Side chain by side chain: a nanobody against 7,8-dihydroneopterin aldolase

The target was a bacterial 7,8-dihydroneopterin aldolase: MSEKILLSGVRFHGYHGLTRMEREVGGRYSIDLELTYDYSKAIASDRIADTLDYRKVHKIVQEIGREESFQLIEALAGRIVAAIFEQFPVEEIFIRVRKETPVLDGIVESVGVELRRRRQQSST

The starting binder was this nanobody: QVQLVESGGGLVQAEGSLRLSCLVSGDTSGAIFLGWYRQAPGKQREFVARILAAGSTKYADSVRGRFTISKDNSKKTLYLQMGSLQPEDTAVYYCRLADLYDYWGQGTQVTVSS

Here is the predicted structure of the unmutated complex.
Amino acid sequence: MSEKILLSGVRFHGYHGLTRMEREVGGRYSIDLELTYDYSKAIASDRIADTLDYRKVHKIVQEIGREESFQLIEALAGRIVAAIFEQFPVEEIFIRVRKETPVLDGIVESVGVELRRRRQQSST
Amino acid sequence: QVQLVESGGGLVQAEGSLRLSCLVSGDTSGAIFLGWYRQAPGKQREFVARILAAGSTKYADSVRGRFTISKDNSKKTLYLQMGSLQPEDTAVYYCRLADLYDYWGQGTQVTVSS
Repeated sequence: MSEKILLSGVRFHGYHGLTRMEREVGGRYSIDLELTYDYSKAIASDRIADTLDYRKVHKIVQEIGREESFQLIEALAGRIVAAIFEQFPVEEIFIRVRKETPVLDGIVESVGVELRRRRQQSST
Repeated sequence: QVQLVESGGGLVQAEGSLRLSCLVSGDTSGAIFLGWYRQAPGKQREFVARILAAGSTKYADSVRGRFTISKDNSKKTLYLQMGSLQPEDTAVYYCRLADLYDYWGQGTQVTVSS
């Protein structure tokens, strides 16, 4: 399946990091998402009910990113991916998380992580 | 359309327990999050706990291990079991349902005496 829904440059102020300052003062984050989803029905129908409503995905990103706190941006990325899999019938998710205000010596535009996950089949 | 009604608040001694309930009415098929928030006098409303419609949970660090969020879909009720209560837990507790819009309850007062 090649169909994807894209959210690019979703930004929020979040409270993530190893330092107390990062978790108390916060900083700027940017999220990119690629959601593998078959929207062929919506191509024909032109109806929101026949596709994944990306406004709801945006809400998940904003709520988790702003209100939850993680030490690692890997954990933030994993949390968002897990939440999207729980709520929507997507087959695969690519996520990129950028911390745009990294606490490092020197000038660094951003640090980030990427991960790609397929929906896991339940197994016993 | 969607309405939320909290109950179960009250006065409790430190180290005590309380269970809050939130009755949800209306069309909830679009719900993404259900959760509890609280606001102490003179402070901003803060996140306490959330549960996704599919069941996963997240807690604020200040309540982790002491509070448990759960839901009963057949009764359309969200719960917050609060244990080991401390005076700093004193606040108005709000139930929230989020889809594209936010729906809030009226709040229920919890007062923890020392």

The site was mostly helical. One stretch of the target ran from basic R55, K56 and K59, past hydrophobic I60 and I64, to acidic E63 and E67. Another offered R79, A83, E86 and Q87, and loops added D53, E68, S69 and F70. Numbering is sequential along each chain, without antibody conventions. Every structure and binding outcome here is a computer prediction, not a measurement.

We begin with I32Q, S56N and K58Y, after which predicted binding was worse than that of the starting design. The binder's I32, in CDR1, had rested against the target's K56, K59 and I60. Glutamine hydrogen-bonded to the K56 backbone but left the other two. In CDR2, N56 kept a hydrogen bond to the target's E86, and Y58 reached its R79. Perhaps those polar contacts could not repay the lost hydrophobic packing.

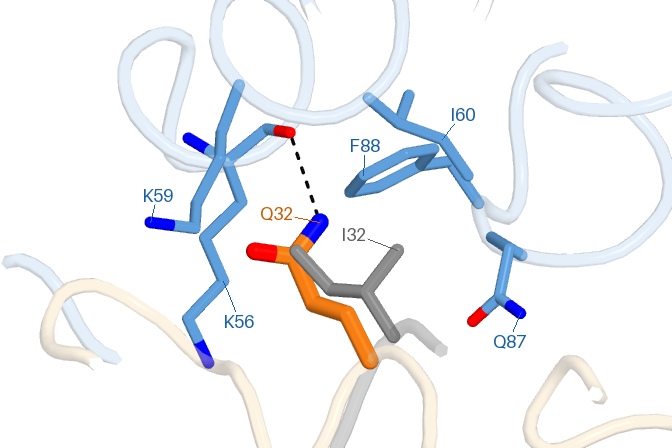
I32Q near the target's K56, K59, I60 and Q87, with the old side chain gray, the new one orange and target residues blue. Only one of the repeated predictions is pictured each time, with dashes for its possible hydrogen bonds; the discussion ignores those that don't recur across predictions.

I32F with S56T probably left the binder holding the target far less tightly. No reliable complex emerged, so the new contacts were unknown. A rigid ring may have fitted poorly where isoleucine met the target's K56, K59 and I60, though threonine could also have disturbed the hydrogen bond to its E86.

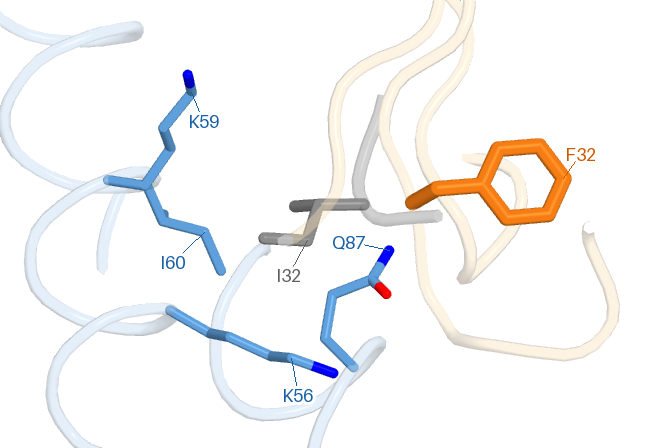
I32F laid onto the earlier pose, near the target's K56, K59, I60 and Q87.

The CDR3 pair L100D and D102Q was predicted to reduce affinity sharply, and its placement was uncertain. The binder's L100 had lain along the target's R55 and K56, whose long carbon stems can suit a hydrophobic neighbor. D102 had formed a salt bridge with the target's K59, which neutral glutamine cannot do. Either loss could have mattered.

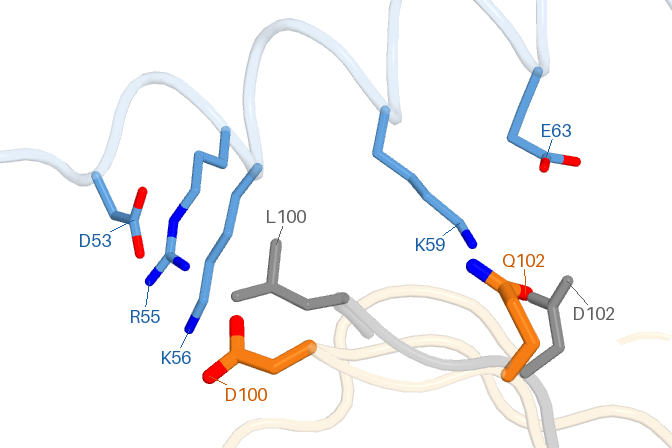
L100D and D102Q laid onto the earlier pose, near the target's R55, K56, K59 and E63.

After F33L, S56L and D102E, the binder was expected to hold on far more loosely than the starting design, and it found no convincing position. This variant removed the CDR1 ring that touched the target's I60 and E63, took away the hydroxyl bonded to its E86, and lengthened the acid facing its K59.

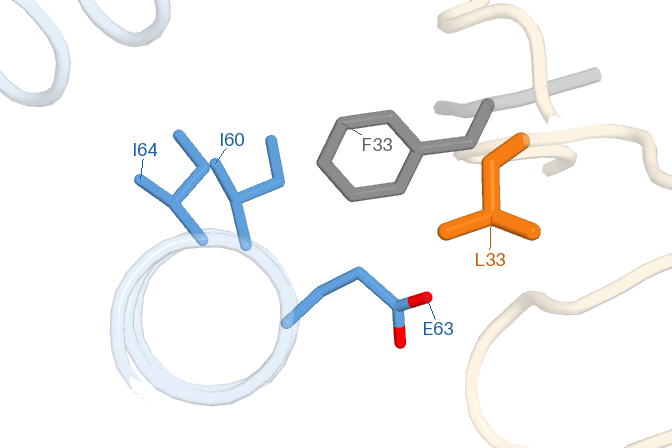
F33L with the target's I60, E63 and I64.

Following G30Y, I32Q and Y101D, modelled binding was much weaker, with no trustworthy arrangement. The binder's G30 had only grazed the target's K56, and Y101 had no lasting contact. I32Q had appeared earlier in a milder setback, so crowding at position 30 or the new charge in CDR3 may have added to the cost.

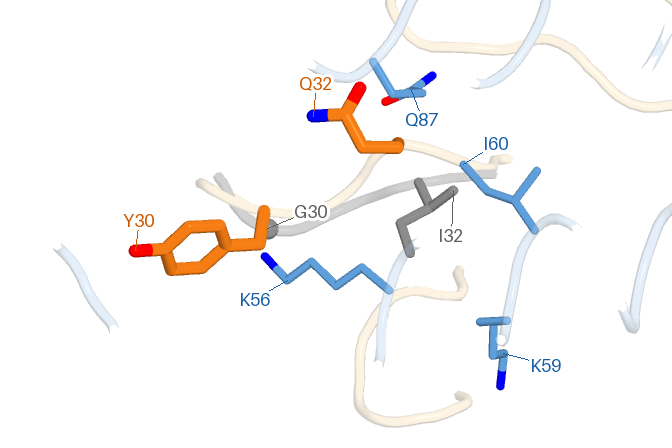
I32Q and G30Y laid onto the earlier pose, near the target's K56, K59, I60 and Q87.

With R96I and Y101F, both in CDR3, predicted binding was poorer than that of the starting design. The binder's R96 had formed salt bridges with the target's E63 and E67, while sitting near the like charge of K59. Neither I96 nor F101 made steady contact. Contacts shifted elsewhere too, with the binder's K58 leaving the target's E68, so the cause remained open.

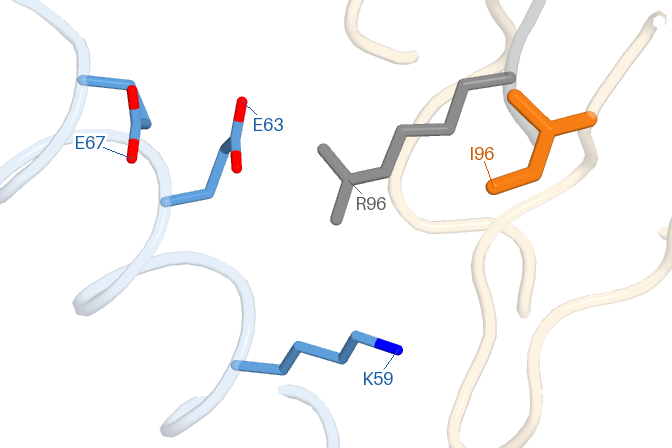
R96I with the target's K59, E63 and E67.

A53P, in CDR2, probably left the binder gripping the target more tightly. Alanine had only brushed the target's Q87, whereas proline settled against it. The binder's F33 also reached the target's I64, and D99 gained a backbone hydrogen bond with its K59. Proline restricts the backbone, so it may have steadied the loop while filling a small gap. This became the best design so far.

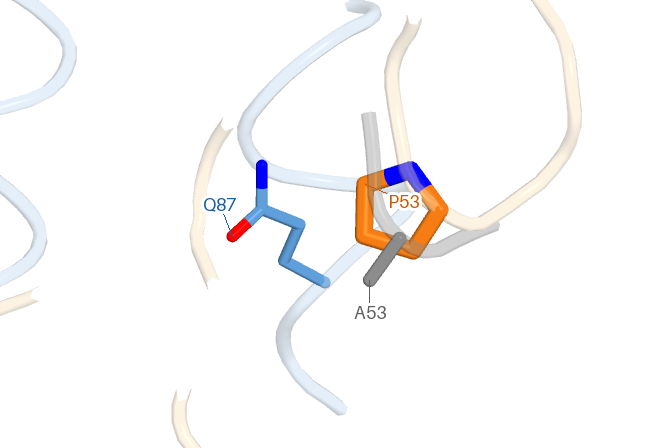
A53P beside the target's Q87.

On that background, A54K, K58D and D102E were together predicted to lower affinity greatly, and the complex could not be modelled reliably. The binder's small A54 had sat against the target's E86, and K58 against its E68 and F70. Lysine might have been too bulky at 54, while aspartate at 58 would have faced the like charge of E68.

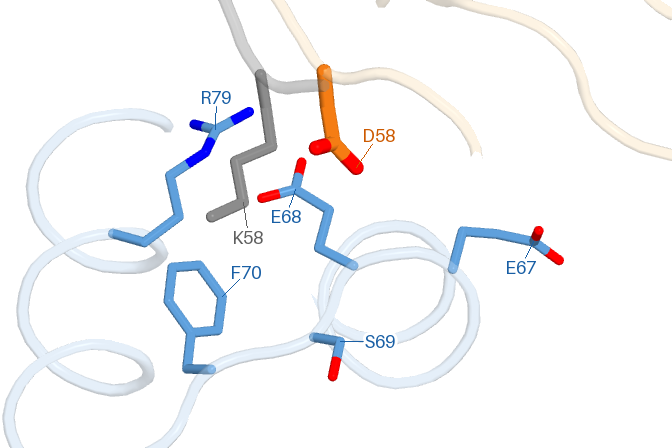
K58D with the target's E67, E68, S69, F70 and R79.

After R50N alone, the computed hold was looser than that of the best design so far. This CDR2 arginine had formed salt bridges with the target's E63, E67 and E68. Asparagine, short and neutral, offered hydrogen bonds to E68 and R79 instead. The binder's Y37 and R96 also lost hold of E67, suggesting that arginine helped organize the contacts around this acidic patch.

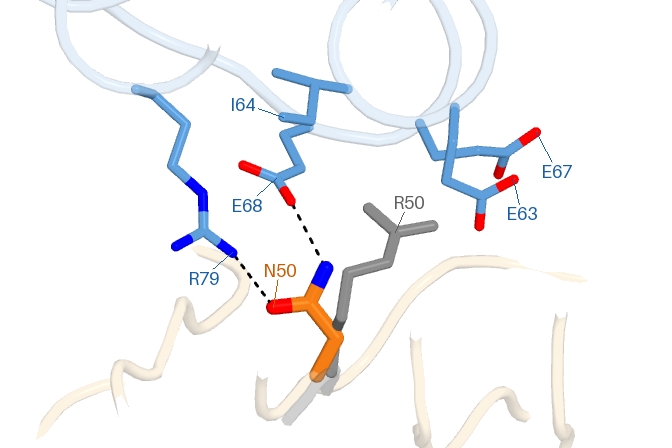
R50N with the target's E63, E67, E68 and R79.

Following F33D, P53Q and R96L, the binder was predicted to bind far more weakly, with no dependable pose. Aspartate brought a negative charge to where phenylalanine had met the target's I60, I64 and acidic E63, a poor chemical match. But the proline against its Q87 and an arginine facing its glutamates disappeared too.

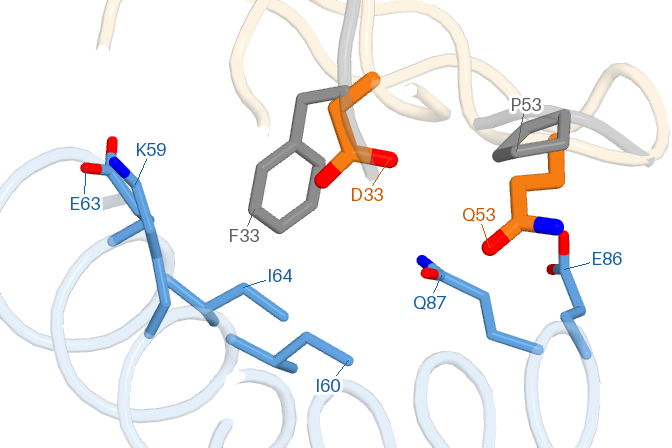
P53Q and F33D laid onto the earlier pose, near the target's I60, E63, I64 and Q87.

Predicted binding after R50H, K58H and D99E was on par with that of the best design so far, which stayed in place. Both histidines touched and hydrogen-bonded to the target's E68, and H58 retained its contact with F70. E99 only skimmed the target's K59. The rings may have made up for the arginine's lost salt bridges, though neither was tested alone.

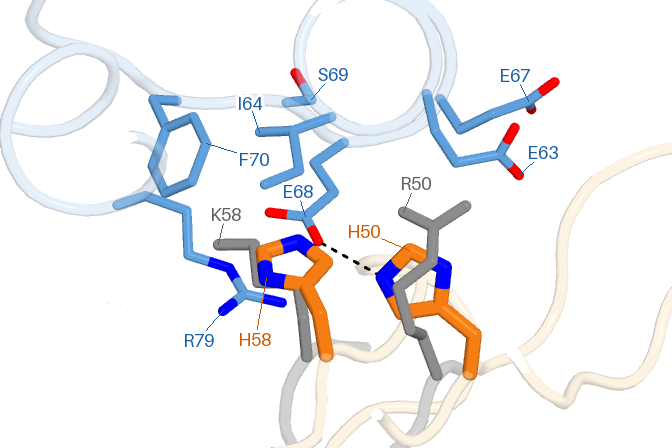
K58H and R50H with the target's E63, E67, E68 and F70.

F33I probably left the binder attached much less tightly, and no credible complex was found. This single replacement isolated the ring that had spanned the target's I60, E63 and I64. Isoleucine is also hydrophobic, so the likely requirement was phenylalanine's size and flat shape, consistent with the earlier variants carrying leucine or aspartate here.

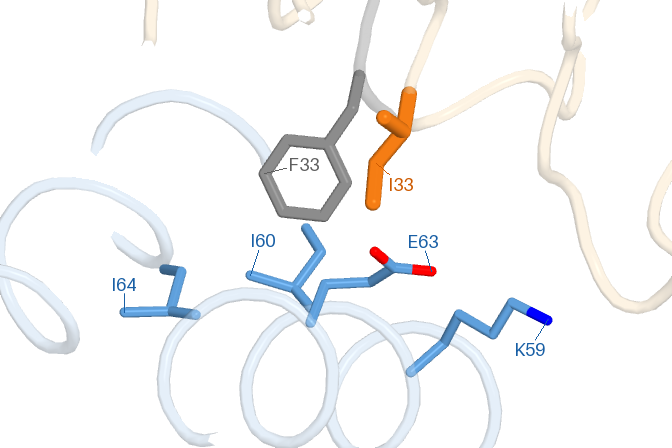
F33I with the target's K59, I60, E63 and I64.

The charge reversal R96E came out as affinity-neutral in the prediction and was not kept. Glutamate gave up the salt bridges to the target's E63 and E67 and sat near the like charge of E63. However, the repulsion with its K59 vanished, and the binder's D99 and G30 found its K56. These changes may have balanced out. Lost salt bridges alone were therefore unlikely to explain the earlier R96I variant.

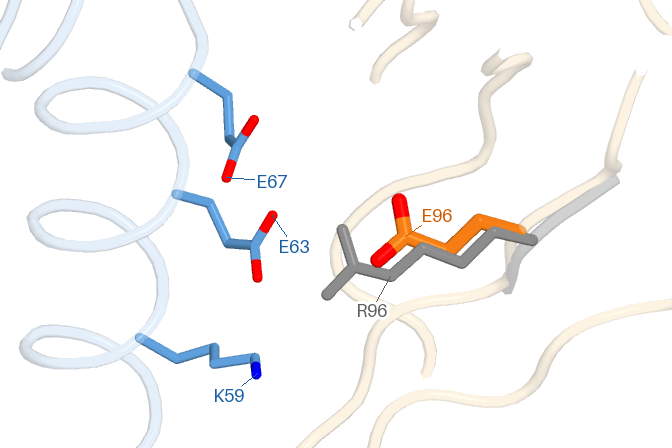
R96E with the target's K59, E63 and E67.

After A31V, K58F and L100I, the binder was expected to hold on more tightly than the best design so far, and all three were carried forward. V31, like alanine, scarcely met the target's Q87. F58 took over lysine's place against its E68 and F70, and I100 kept leucine's contacts with its R55, K56 and K59. An aromatic partner may have suited F70, but the largely unchanged contacts did not explain the gain.

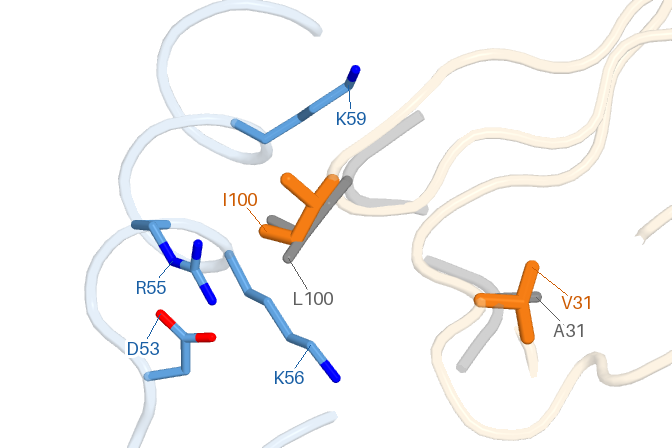
L100I and A31V, with the target's D53, R55, K56 and K59.

Following L52F and F58Y, both in CDR2, the binder was predicted to bind more strongly. F52 stayed on the target's A83 and traded E86 for Q87. Y58 kept the ring against its E68 and F70 and added a hydrogen bond to the S69 backbone. The binder's R96 regained a salt bridge with the target's E67, lost in the previous variant, although F33 slipped off I60 and I64. Either the broader ring or the new hydroxyl could have helped, and this became the best design so far.

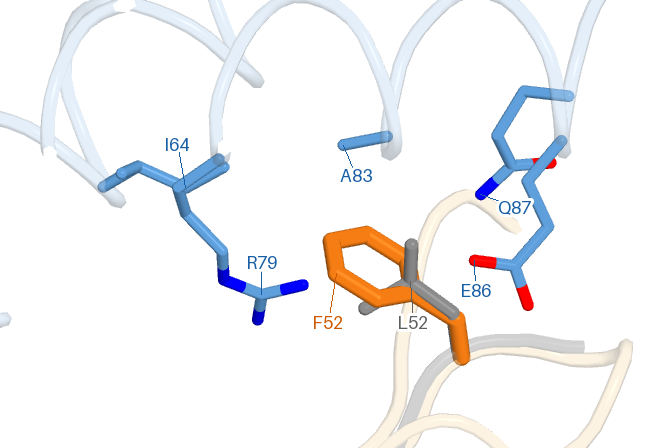
L52F with the target's A83, E86 and Q87.

With V31S, Y58F and Y101W, predicted binding was far worse than that of the best design so far. S31 gained a backbone hydrogen bond with the target's Q87, and W101, like tyrosine, hardly reached its K59. F58 touched the target's R79 but lost the bond to S69, while the binder's R50 lost its bond to the E63 backbone. Since F58 had featured in an earlier gain, these contacts did not readily explain so large a drop.

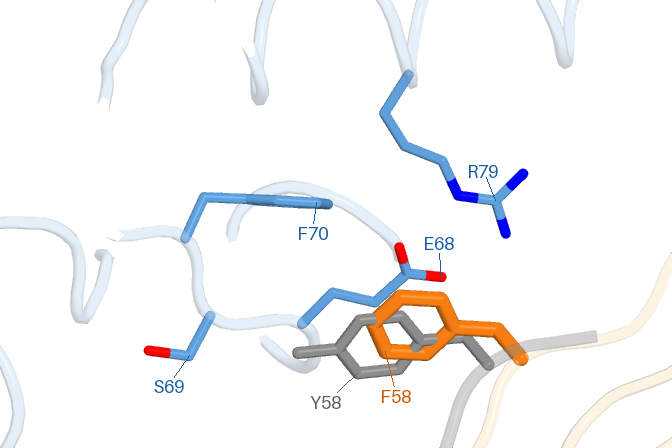
Y58F with the target's E68, S69, F70 and R79.

R50S with D102N probably left the binder holding on far less tightly, and its position was unresolved. Serine is too short to reproduce arginine's reach across the target's E63, E67 and E68, and asparagine lacks the charge that paired with its K59. Removing both charged anchors together was a plausible cause.

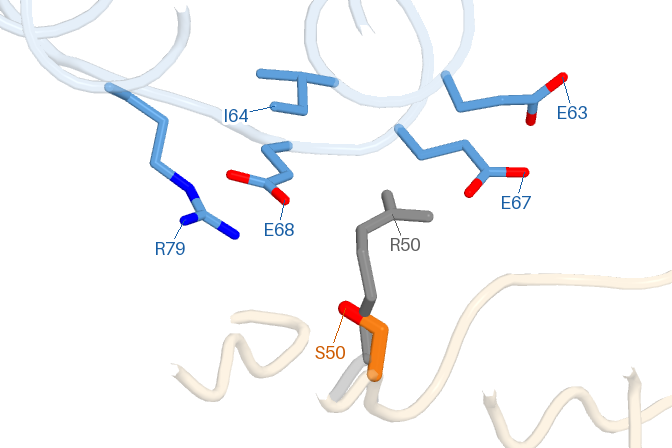
R50S laid onto the earlier pose, near the target's E63, E67, E68 and R79.

The best design overall carried A31V, L52F, A53P, K58Y and L100I. It had a confidently modelled interface and was predicted to bind far better than the start: QVQLVESGGGLVQAEGSLRLSCLVSGDTSGVIFLGWYRQAPGKQREFVARIFPAGSTYYADSVRGRFTISKDNSKKTLYLQMGSLQPEDTAVYYCRLADIYDYWGQGTQVTVSS

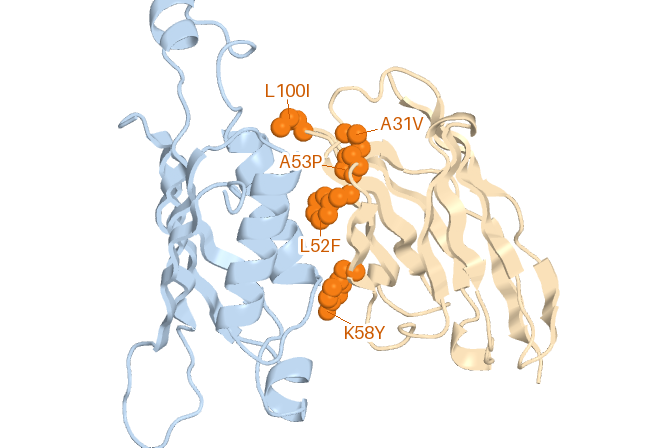
The final complex, with the target pale blue, the binder pale orange and side chains that differ from the start as orange spheres.

So what did this target want? The predictions favored hydrophobic side chains at binder positions 32 and 100, lying along the stems of the target's basic residues, and phenylalanine at 33 against its E63. In CDR2 they favored proline at 53 against the target's Q87 and, as a pair, phenylalanine at 52 over its A83 and tyrosine at 58 beside its E68, S69 and F70. The binder's small A54 and S56 remained at the target's E86.

The favored charges were arginine at binder position 50, facing the target's glutamates, and aspartate at 102, facing its K59, although D102 was never replaced alone. The framework's Y37 and F47 met the target's E67, as did the binder's R96, whose positive charge appeared negotiable.

The predictions argued most directly against replacing the ring at 33 with isoleucine or putting a short, neutral side chain at 50. Combined replacements also cautioned against glutamine or phenylalanine at 32, aspartate at 58 or 100, and changing D102, even to glutamate.